Biochemist: The target is the tRNA threonylcarbamoyladenosine biosynthesis protein TsaE from Desulfobulbales: MECSSFNIESIDQTTALGRFLGGKAQPGFVYCLDGDLGAGKTTLTQAIAAGLKLDDGNYISSPSFAIMHEYPGEIPLYHMDFYRLHDADDVIALGFDEYFYRQGLTVIEWSKRASEILPEQLLTITITLNHNNSRTLKICATSQYLSLLKDLRAQFSLK

The starting binder is this minibinder: GPDDAATRLEWRAIRLRLAPGAPIIVLFVPLRPSEERLRNPRVRRRFRRARRRGRENLDEIVAHLRAQPLSPAQRALVERFRAEALAILNQ

Predicted structure:
């Protein structure tokens, strides 16, 4: 596992990073987005979706219930939010782990609610909201995501 | 985790889209295992929990959707979504 931190000072930087992540997605990829309420997880999900080139007319929102939102496209988006779930047993009891292995991009908000049942191979983004309203994104990668992390460093390097 | 291949359930995805451009709402419902598989107490316990959670989740989602200002056609979609899920959950 390798990690890098990225300082984000504007919505434009969040959008650029998210579009890059969406543009690099491959079928079967899993991105986990974690951070406190208001940190920007859903905004980043919207940016990732913009990079995927989903079918027209889609409006990305976080699921309100223990359901999944599916957005069709060449690489479909499977959007989950574990905020209302208690643990991995809830995720399993609701069948969400079935989609970890589907041929689309799975984006999971609040994934730490169920860390022990997540795929071994995934990209994790932890968003910390700083006092000056900037964000620090800690991005960690394993295996097939290591080249994506290298590309992120080249494009968005820490300064 | 506590889930190995011997205790995995099979699932059906029940889909609902209320309008063009809206997200496709996906609810997973567990398929009833064979009688042979249900002899394993871990399979049985996992299935009972999944069915209970699936029904609770269905009831909450349907209640939320019914409270929305839906057209008659959209109301029919919600009721079909509920009926499809119940047909599996009540097996």
């Amino acid at each position: 596992m390798e990690c890098s931190s990225f300082n984000i000072e504007s919505i434009d930087q969040t959008t650029a990073l998210g579009r890059f992540l969406g543009g690099k997605a491959q079928p079967g990829f899993v991105y986990c987005l974690d951070g406190d309420l208001g940190a920007g997880k859903t905004t980043l999900t919207q940016a990732i979706a913009a990079g995927l080139k989903l079918d027209d007319g889609n409006y990305i929102s976080s699921p309100s219930f223990a359901i999944m939102h599916e957005y069709p496209g060449e690489i479909p988006l499977y959007h989950m939010d574990f905020y209302r779930l208690h643990d991995a047993d809830d995720v399993i009891a609701l069948g969400f782990d079935e989609y970890f292995y589907r041929q689309g991009l799975t984006v999971i908000e609040w994934s730490k609610r169920a860390s022990e049942i997540l795929p071994e191979q995934l990209l994790t983004i932890t968003i910390t909201l700083n006092h000056n309203n900037s964000r620090t994104l800690k991005i960690c990668a394993t295996s097939q995501y290591l080249s994506l992390l290298k590309d992120l460093r080249a494009q968005f390097s820490l300064k | 985790g506590p889930d190995d291949a011997a205790t995995r359930l099979e699932w059906r995805a029940i889909r609902l889209r209320l309008a063009p451009g809206a997200p496709i709402i996906v609810l997973f419902v567990p398929l009833r295992p064979s009688e042979e598989r249900l002899r394993n107490p871990r399979v049985r316990r996992r299935f009972r929990r999944a069915r209970r959670r699936g029904r609770e989740n269905l009831d909450e989602i349907v209640a939320h959707l019914r409270a929305q200002p839906l057209s008659p056609a959209q109301r029919a979609l919600v009721e079909r979504f509920r009926a499809e899920a119940l047909a599996i959950l009540n097996q």

Structural biologist: All the structures and binding outcomes here are computer predictions, not measurements.

Biochemist: What's P23L likely to do to binding?

Structural biologist: Likely diminish it greatly. The binder's Pro23 sits in a loop, against the target's His69 and Tyr71. Leucine keeps those contacts and adds a backbone hydrogen bond to the target's Asn58, but the binder shifts and loses packing on the target's Ile67, Met68 and Leu94. Proline's rigid ring may help position the strand that follows, so it stays.

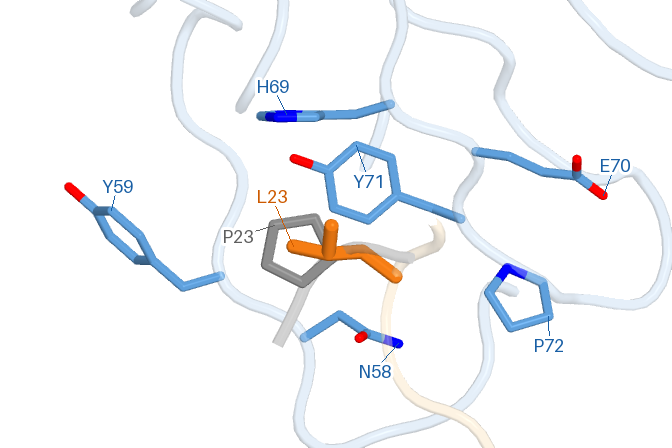
P23L near the target's His69 and Tyr71, with the old side chain gray, the new one orange and target residues blue. The close-ups each come from a single predicted structure, whose polar contacts are dashed; the text counts only contacts that most of the models share.

Biochemist: How does binding shift, if at all, with D3L and V26A together?

Structural biologist: It's predicted to shift downward. In the binder's opening loop, Asp3 has no stable partner, whereas leucine reaches the target's Ile92 and Asp97. On the second strand, Ala26 keeps valine's backbone hydrogen bond to the target's Met68 but no longer packs against it. That lost packing may be the cost, though this pair can't establish it. Neither mutation is kept.

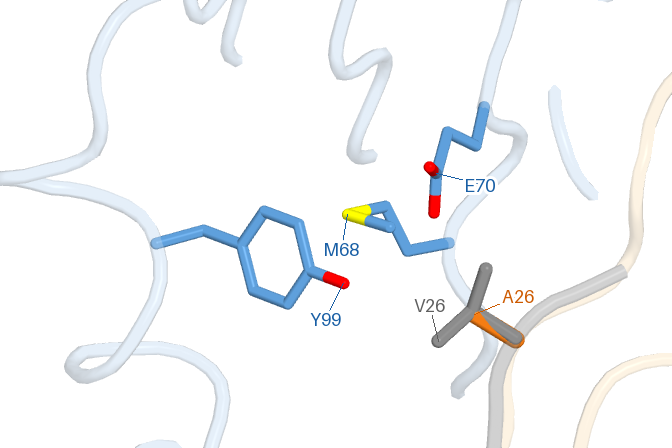
V26A with the target's Met68, Glu70 and Tyr99.

Biochemist: Does R49K make this a better or a worse binder?

Structural biologist: Neither; it's predicted to stay comparable. Arg49, on the binder's second helix, forms salt bridges with the target's Asp89 and Asp90. Lysine retains only the packing on the target's Ala93, so those bridges appear dispensable. The parent sequence is unchanged.

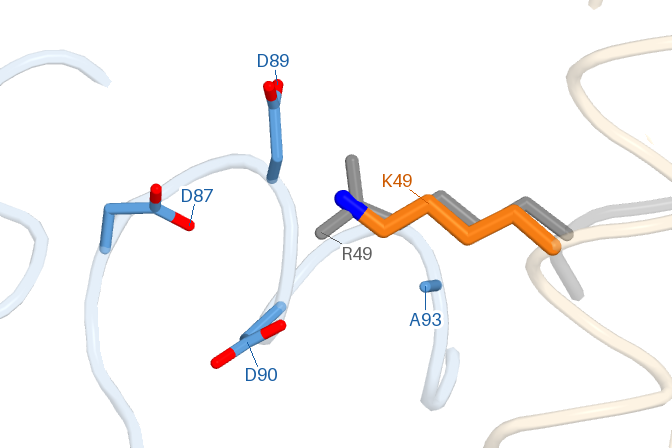
R49K with the target's Asp89, Asp90 and Ala93.

Biochemist: Would N57L disrupt binding to the target?

Structural biologist: No, it should enhance it. Asn57, also on the second helix, hydrogen-bonds to the backbone of the target's Ala66 and touches Leu94. Leucine gives up that bond and nestles against the target's Ile67, Leu94 and Phe96, a greasy patch that plausibly suits it better than an amide. Elsewhere, the binder's Glu60 gains a salt bridge to the target's Arg84, while its Val26 loses the backbone bond to Met68. This mutant becomes the parent sequence.

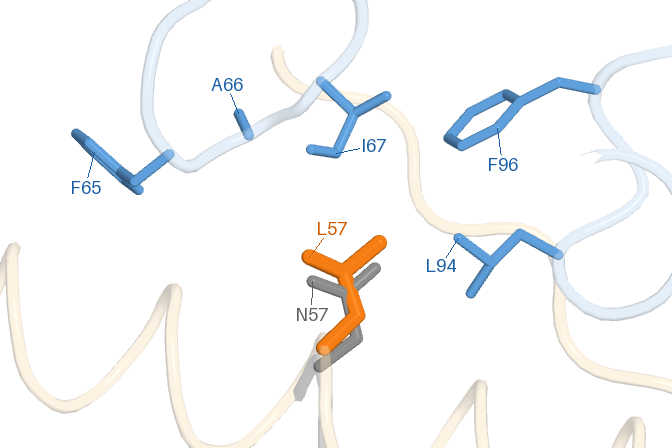
N57L with the target's Ala66, Ile67, Leu94 and Phe96.

Biochemist: What are I24K and R53I likely to do?

Structural biologist: Likely weaken binding severely. In the parent sequence, Ile24 on the second strand pairs its backbone with the target's Glu70 and leans on Pro72. Arg53, on the second helix, forms a salt bridge with the target's Asp90 and covers Ala93 and Leu94. The mutant yields no reliable complex, so I can't describe new contacts or divide the blame. Both are dropped.

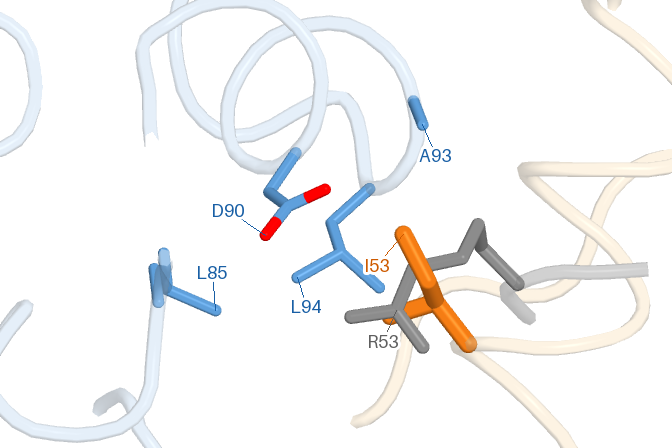
R53I with the target's Asp90, Ala93 and Leu94.

Biochemist: Which way, if any, does binding move with P23V and V26A?

Structural biologist: Sharply downward, in the prediction, and again the binder's placement is uncertain. The mutant removes the loop proline beside the target's His69 and Tyr71, and trims the strand valine lying on its Met68 and Glu70. Disturbing both may loosen the strand, but that is conjecture. The parent sequence stands.

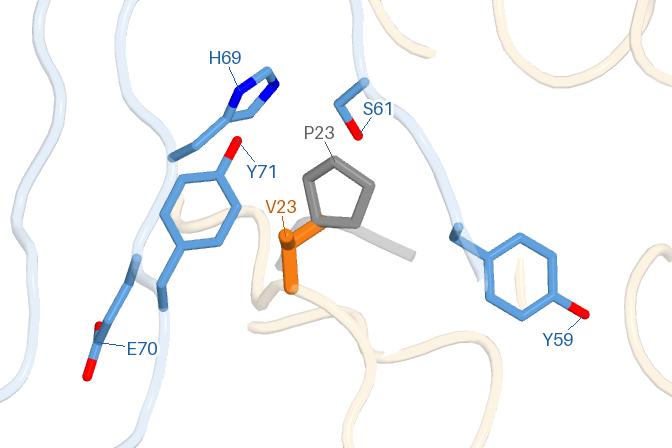
P23V with the target's His69, Glu70 and Tyr71.

Biochemist: Do P23T and I25M give a better or a worse binder?

Structural biologist: A worse one, as modelled. The binder's Thr23 still meets the target's His69 and Tyr71, and even hydrogen-bonds to the tyrosine. On the second strand, Met25 trades isoleucine's contact with the target's Ala66 for Phe65 and Ile67. Meanwhile, the binder's Arg53 and Leu57 both lose the target's Leu94, which might outweigh the gains. Neither mutation is kept, and neither can be blamed alone.

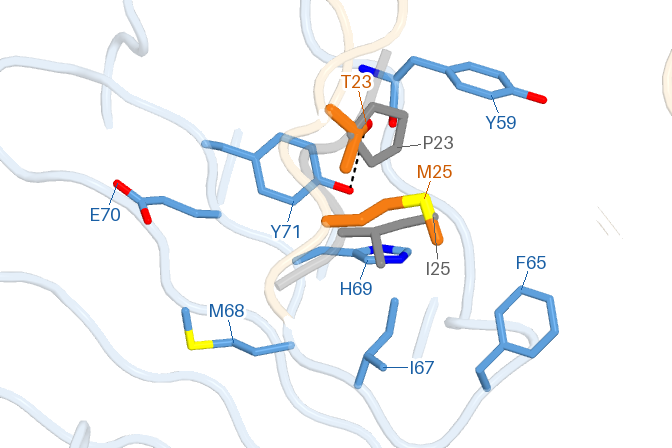
P23T and I25M with the target's Phe65, Ile67, His69 and Tyr71.

Biochemist: Would F28W with I61V disrupt binding?

Structural biologist: Yes, the predicted loss is large. Phe28, on the second strand, lies against the target's Gly95, Phe96 and Tyr99. Tryptophan leaves Gly95, reaches Arg102 and hydrogen-bonds to Tyr99. On the second helix, Val61 keeps isoleucine's contact with the target's Ala66 but loses Phe65. The binder's Leu57 also comes off the target's Phe96, so the larger ring may be unsettling nearby packing. Both are discarded.

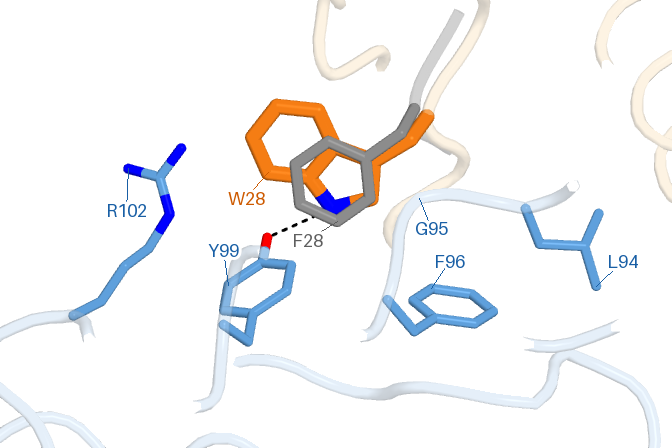
F28W with the target's Gly95, Phe96, Tyr99 and Arg102.

Biochemist: What's R17V likely to do?

Structural biologist: Likely diminish binding. Arg17, in a binder loop, rests on the target's Pro72, while valine makes no lasting contact. Arginine's long chain offers packing as well as charge, and valine is probably too short to replace it. Arg17 stays.

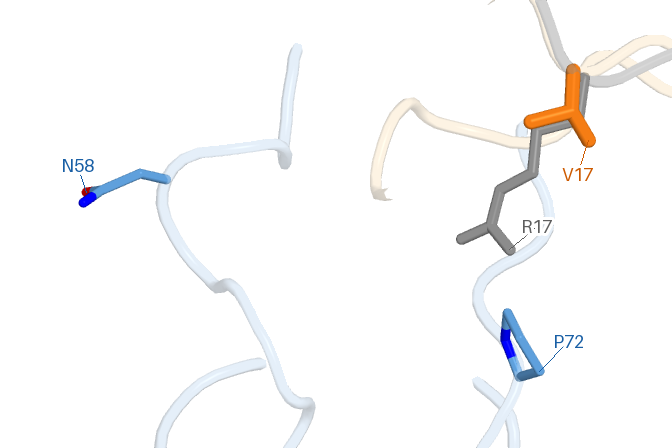
R17V with the target's Asn58 and Pro72.

Biochemist: How does binding respond to I24L and I61F?

Structural biologist: It's expected to fall steeply. The binder's Leu24 preserves the backbone bond to the target's Glu70 but loses Pro72. Its Phe61 stays on the target's Phe65 while swapping Ala66 for Ile67, and neighboring contacts rearrange. Both positions remain hydrophobic, so shape may be the problem, though the contacts don't fully explain so large a drop. The parent sequence is retained.

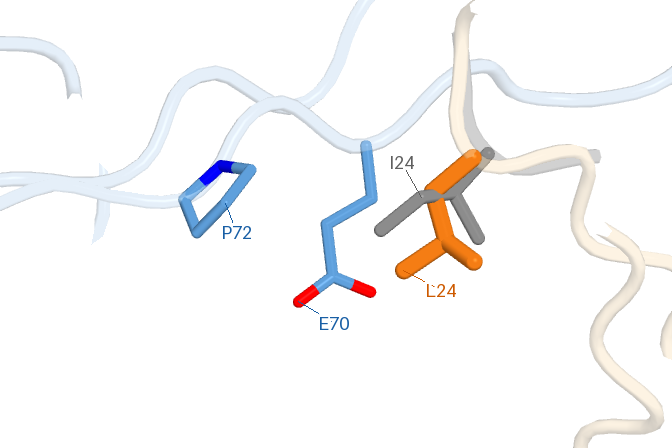
I24L with the target's Glu70 and Pro72.

Biochemist: Is the binder better or worse with R49K and R53M?

Structural biologist: Better, by prediction. On the second helix, Lys49 keeps the salt bridge to the target's Asp90 and the packing on Ala93, though it leaves Asp89. Met53 gives up arginine's bridge but lies across the target's Asp90, Ala93 and Leu94, a partly nonpolar surface suited to a flexible, uncharged chain. R49K alone made little difference in an earlier background, so methionine is the likelier contributor. Both enter the parent sequence.

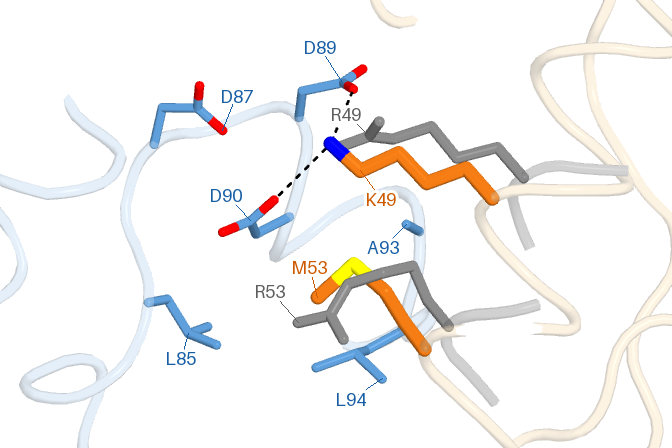
R49K and R53M with the target's Asp89, Asp90, Ala93 and Leu94.

Biochemist: Would D3L on its own disrupt binding?

Structural biologist: No, predicted binding looks undisturbed. The binder's Asp3 now lies near the target's Asp97, a like charge. Leucine removes that potential repulsion but only grazes Asp97, and it isn't adopted. This hints that V26A caused the earlier pair's decline, although the parent sequence has since changed.

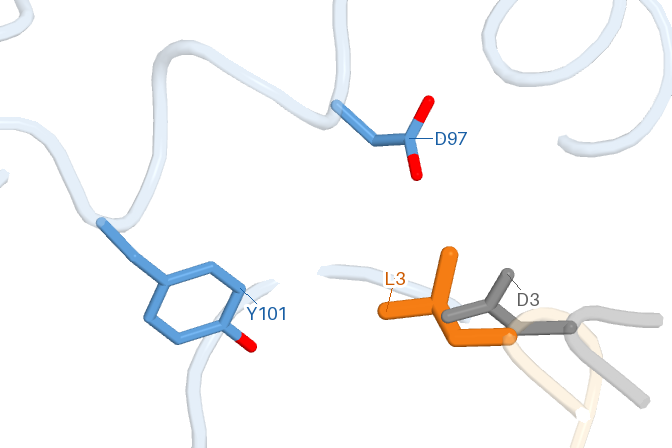
D3L with the target's Asp97 and Tyr101.

Biochemist: What are F28N and I61V likely to do?

Structural biologist: Likely enhance binding. The binder's Asn28 loses phenylalanine's contact with the target's Phe96, but stays against Gly95 and Tyr99 and hydrogen-bonds to both Tyr99 and the backbone of Leu94. A compact amide seems well matched to those polar groups. The binder's Val61 holds the target's Phe65 and Ala66, just as isoleucine does. I61V also accompanied F28W, which suggests position 28 separates the two outcomes, though neither mutation appears alone. Both join the parent sequence.

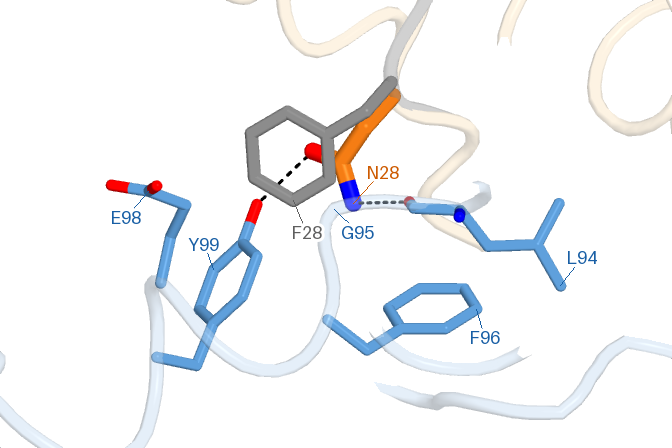
F28N with the target's Leu94, Gly95, Phe96 and Tyr99.

Biochemist: Does binding shift with R15K?

Structural biologist: It isn't predicted to shift appreciably. Arg15, on the binder's first strand, forms a salt bridge with the target's Glu70 but sits near the positively charged Arg102. Lysine keeps the bridge and avoids that close approach, while the binder's Asn28 loses packing on the target's Tyr99. Either basic residue seems adequate, and arginine remains.

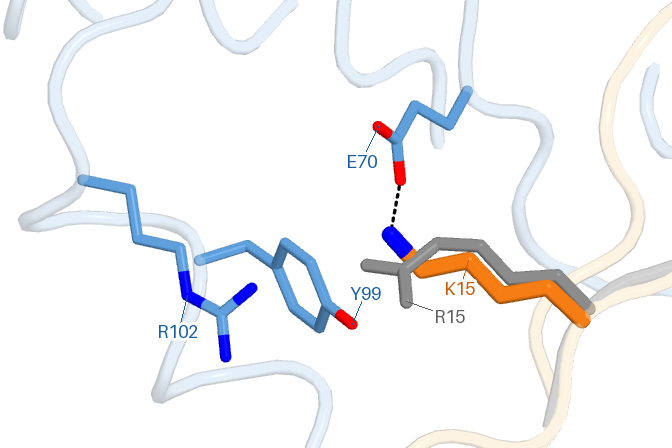
R15K with the target's Glu70, Tyr99 and Arg102.

Biochemist: Does M53G make a better or a worse binder?

Structural biologist: A worse one, computationally. The binder's Met53 covers the target's Asp90, Ala93 and Leu94, whereas glycine scarcely reaches Leu94. The binder's Lys49 loses its salt bridge, and its Asn28 switches its hydrogen bond from the target's Leu94 backbone to Gly95. Lost packing is the probable cause, and glycine also tends to destabilize helices. Methionine stays.

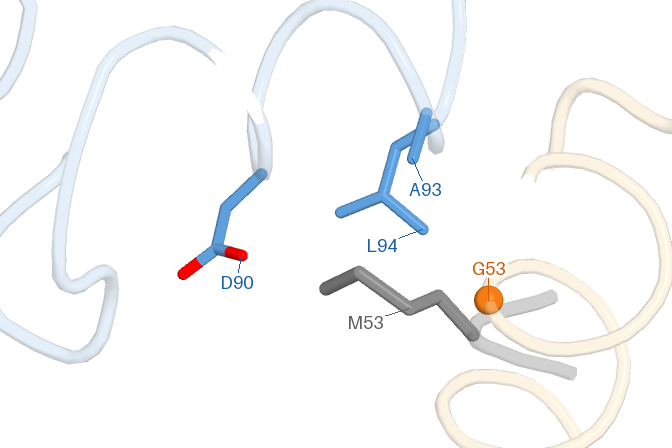
M53G with the target's Asp90, Ala93 and Leu94.

Biochemist: Which design comes out best overall?

Structural biologist: The one carrying F28N, R49K, R53M, N57L and I61V. It's predicted to bind far better than the starting binder, with a confidently modelled interface: GPDDAATRLEWRAIRLRLAPGAPIIVLNVPLRPSEERLRNPRVRRRFRKARRMGRELLDEVVAHLRAQPLSPAQRALVERFRAEALAILNQ

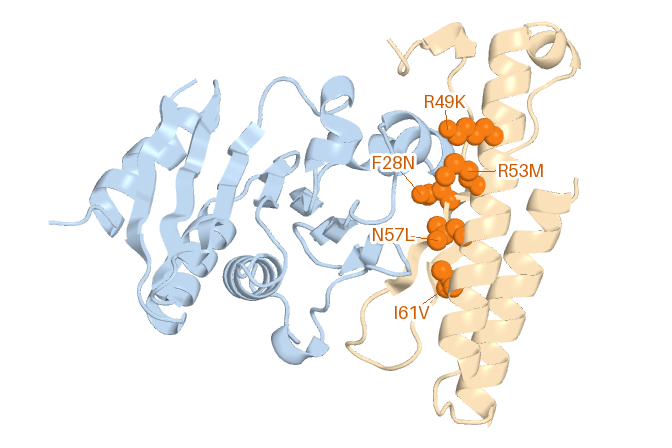
The final complex, with the target pale blue, the binder pale orange and side chains that differ from the start as orange spheres.

Biochemist: So what does this target want from a binder?

Structural biologist: The predictions favor a binder strand lying along the target's Met68 to Glu70, beside a helix covering its hydrophobic patch. On the helix, they favor leucine at 57 against the target's Ile67, Leu94 and Phe96, methionine at 53 over Ala93 and Leu94, and a modest branched side chain at 61 against Phe65 and Ala66. On the strand, they favor Ile24, Val26 and a small hydrogen-bonding residue at 28. The binder's Pro23 and Arg17 are worth keeping for their packing near the target's Tyr71 and Pro72, while its positions 15 and 49 accept arginine or lysine.

The predictions discourage replacing the binder's Pro23, shortening Arg17 or stripping the side chain from 53. More tentatively, since these mutations came in pairs, they argue against changing Ile24, trimming Val26 or placing tryptophan at 28 or phenylalanine at 61.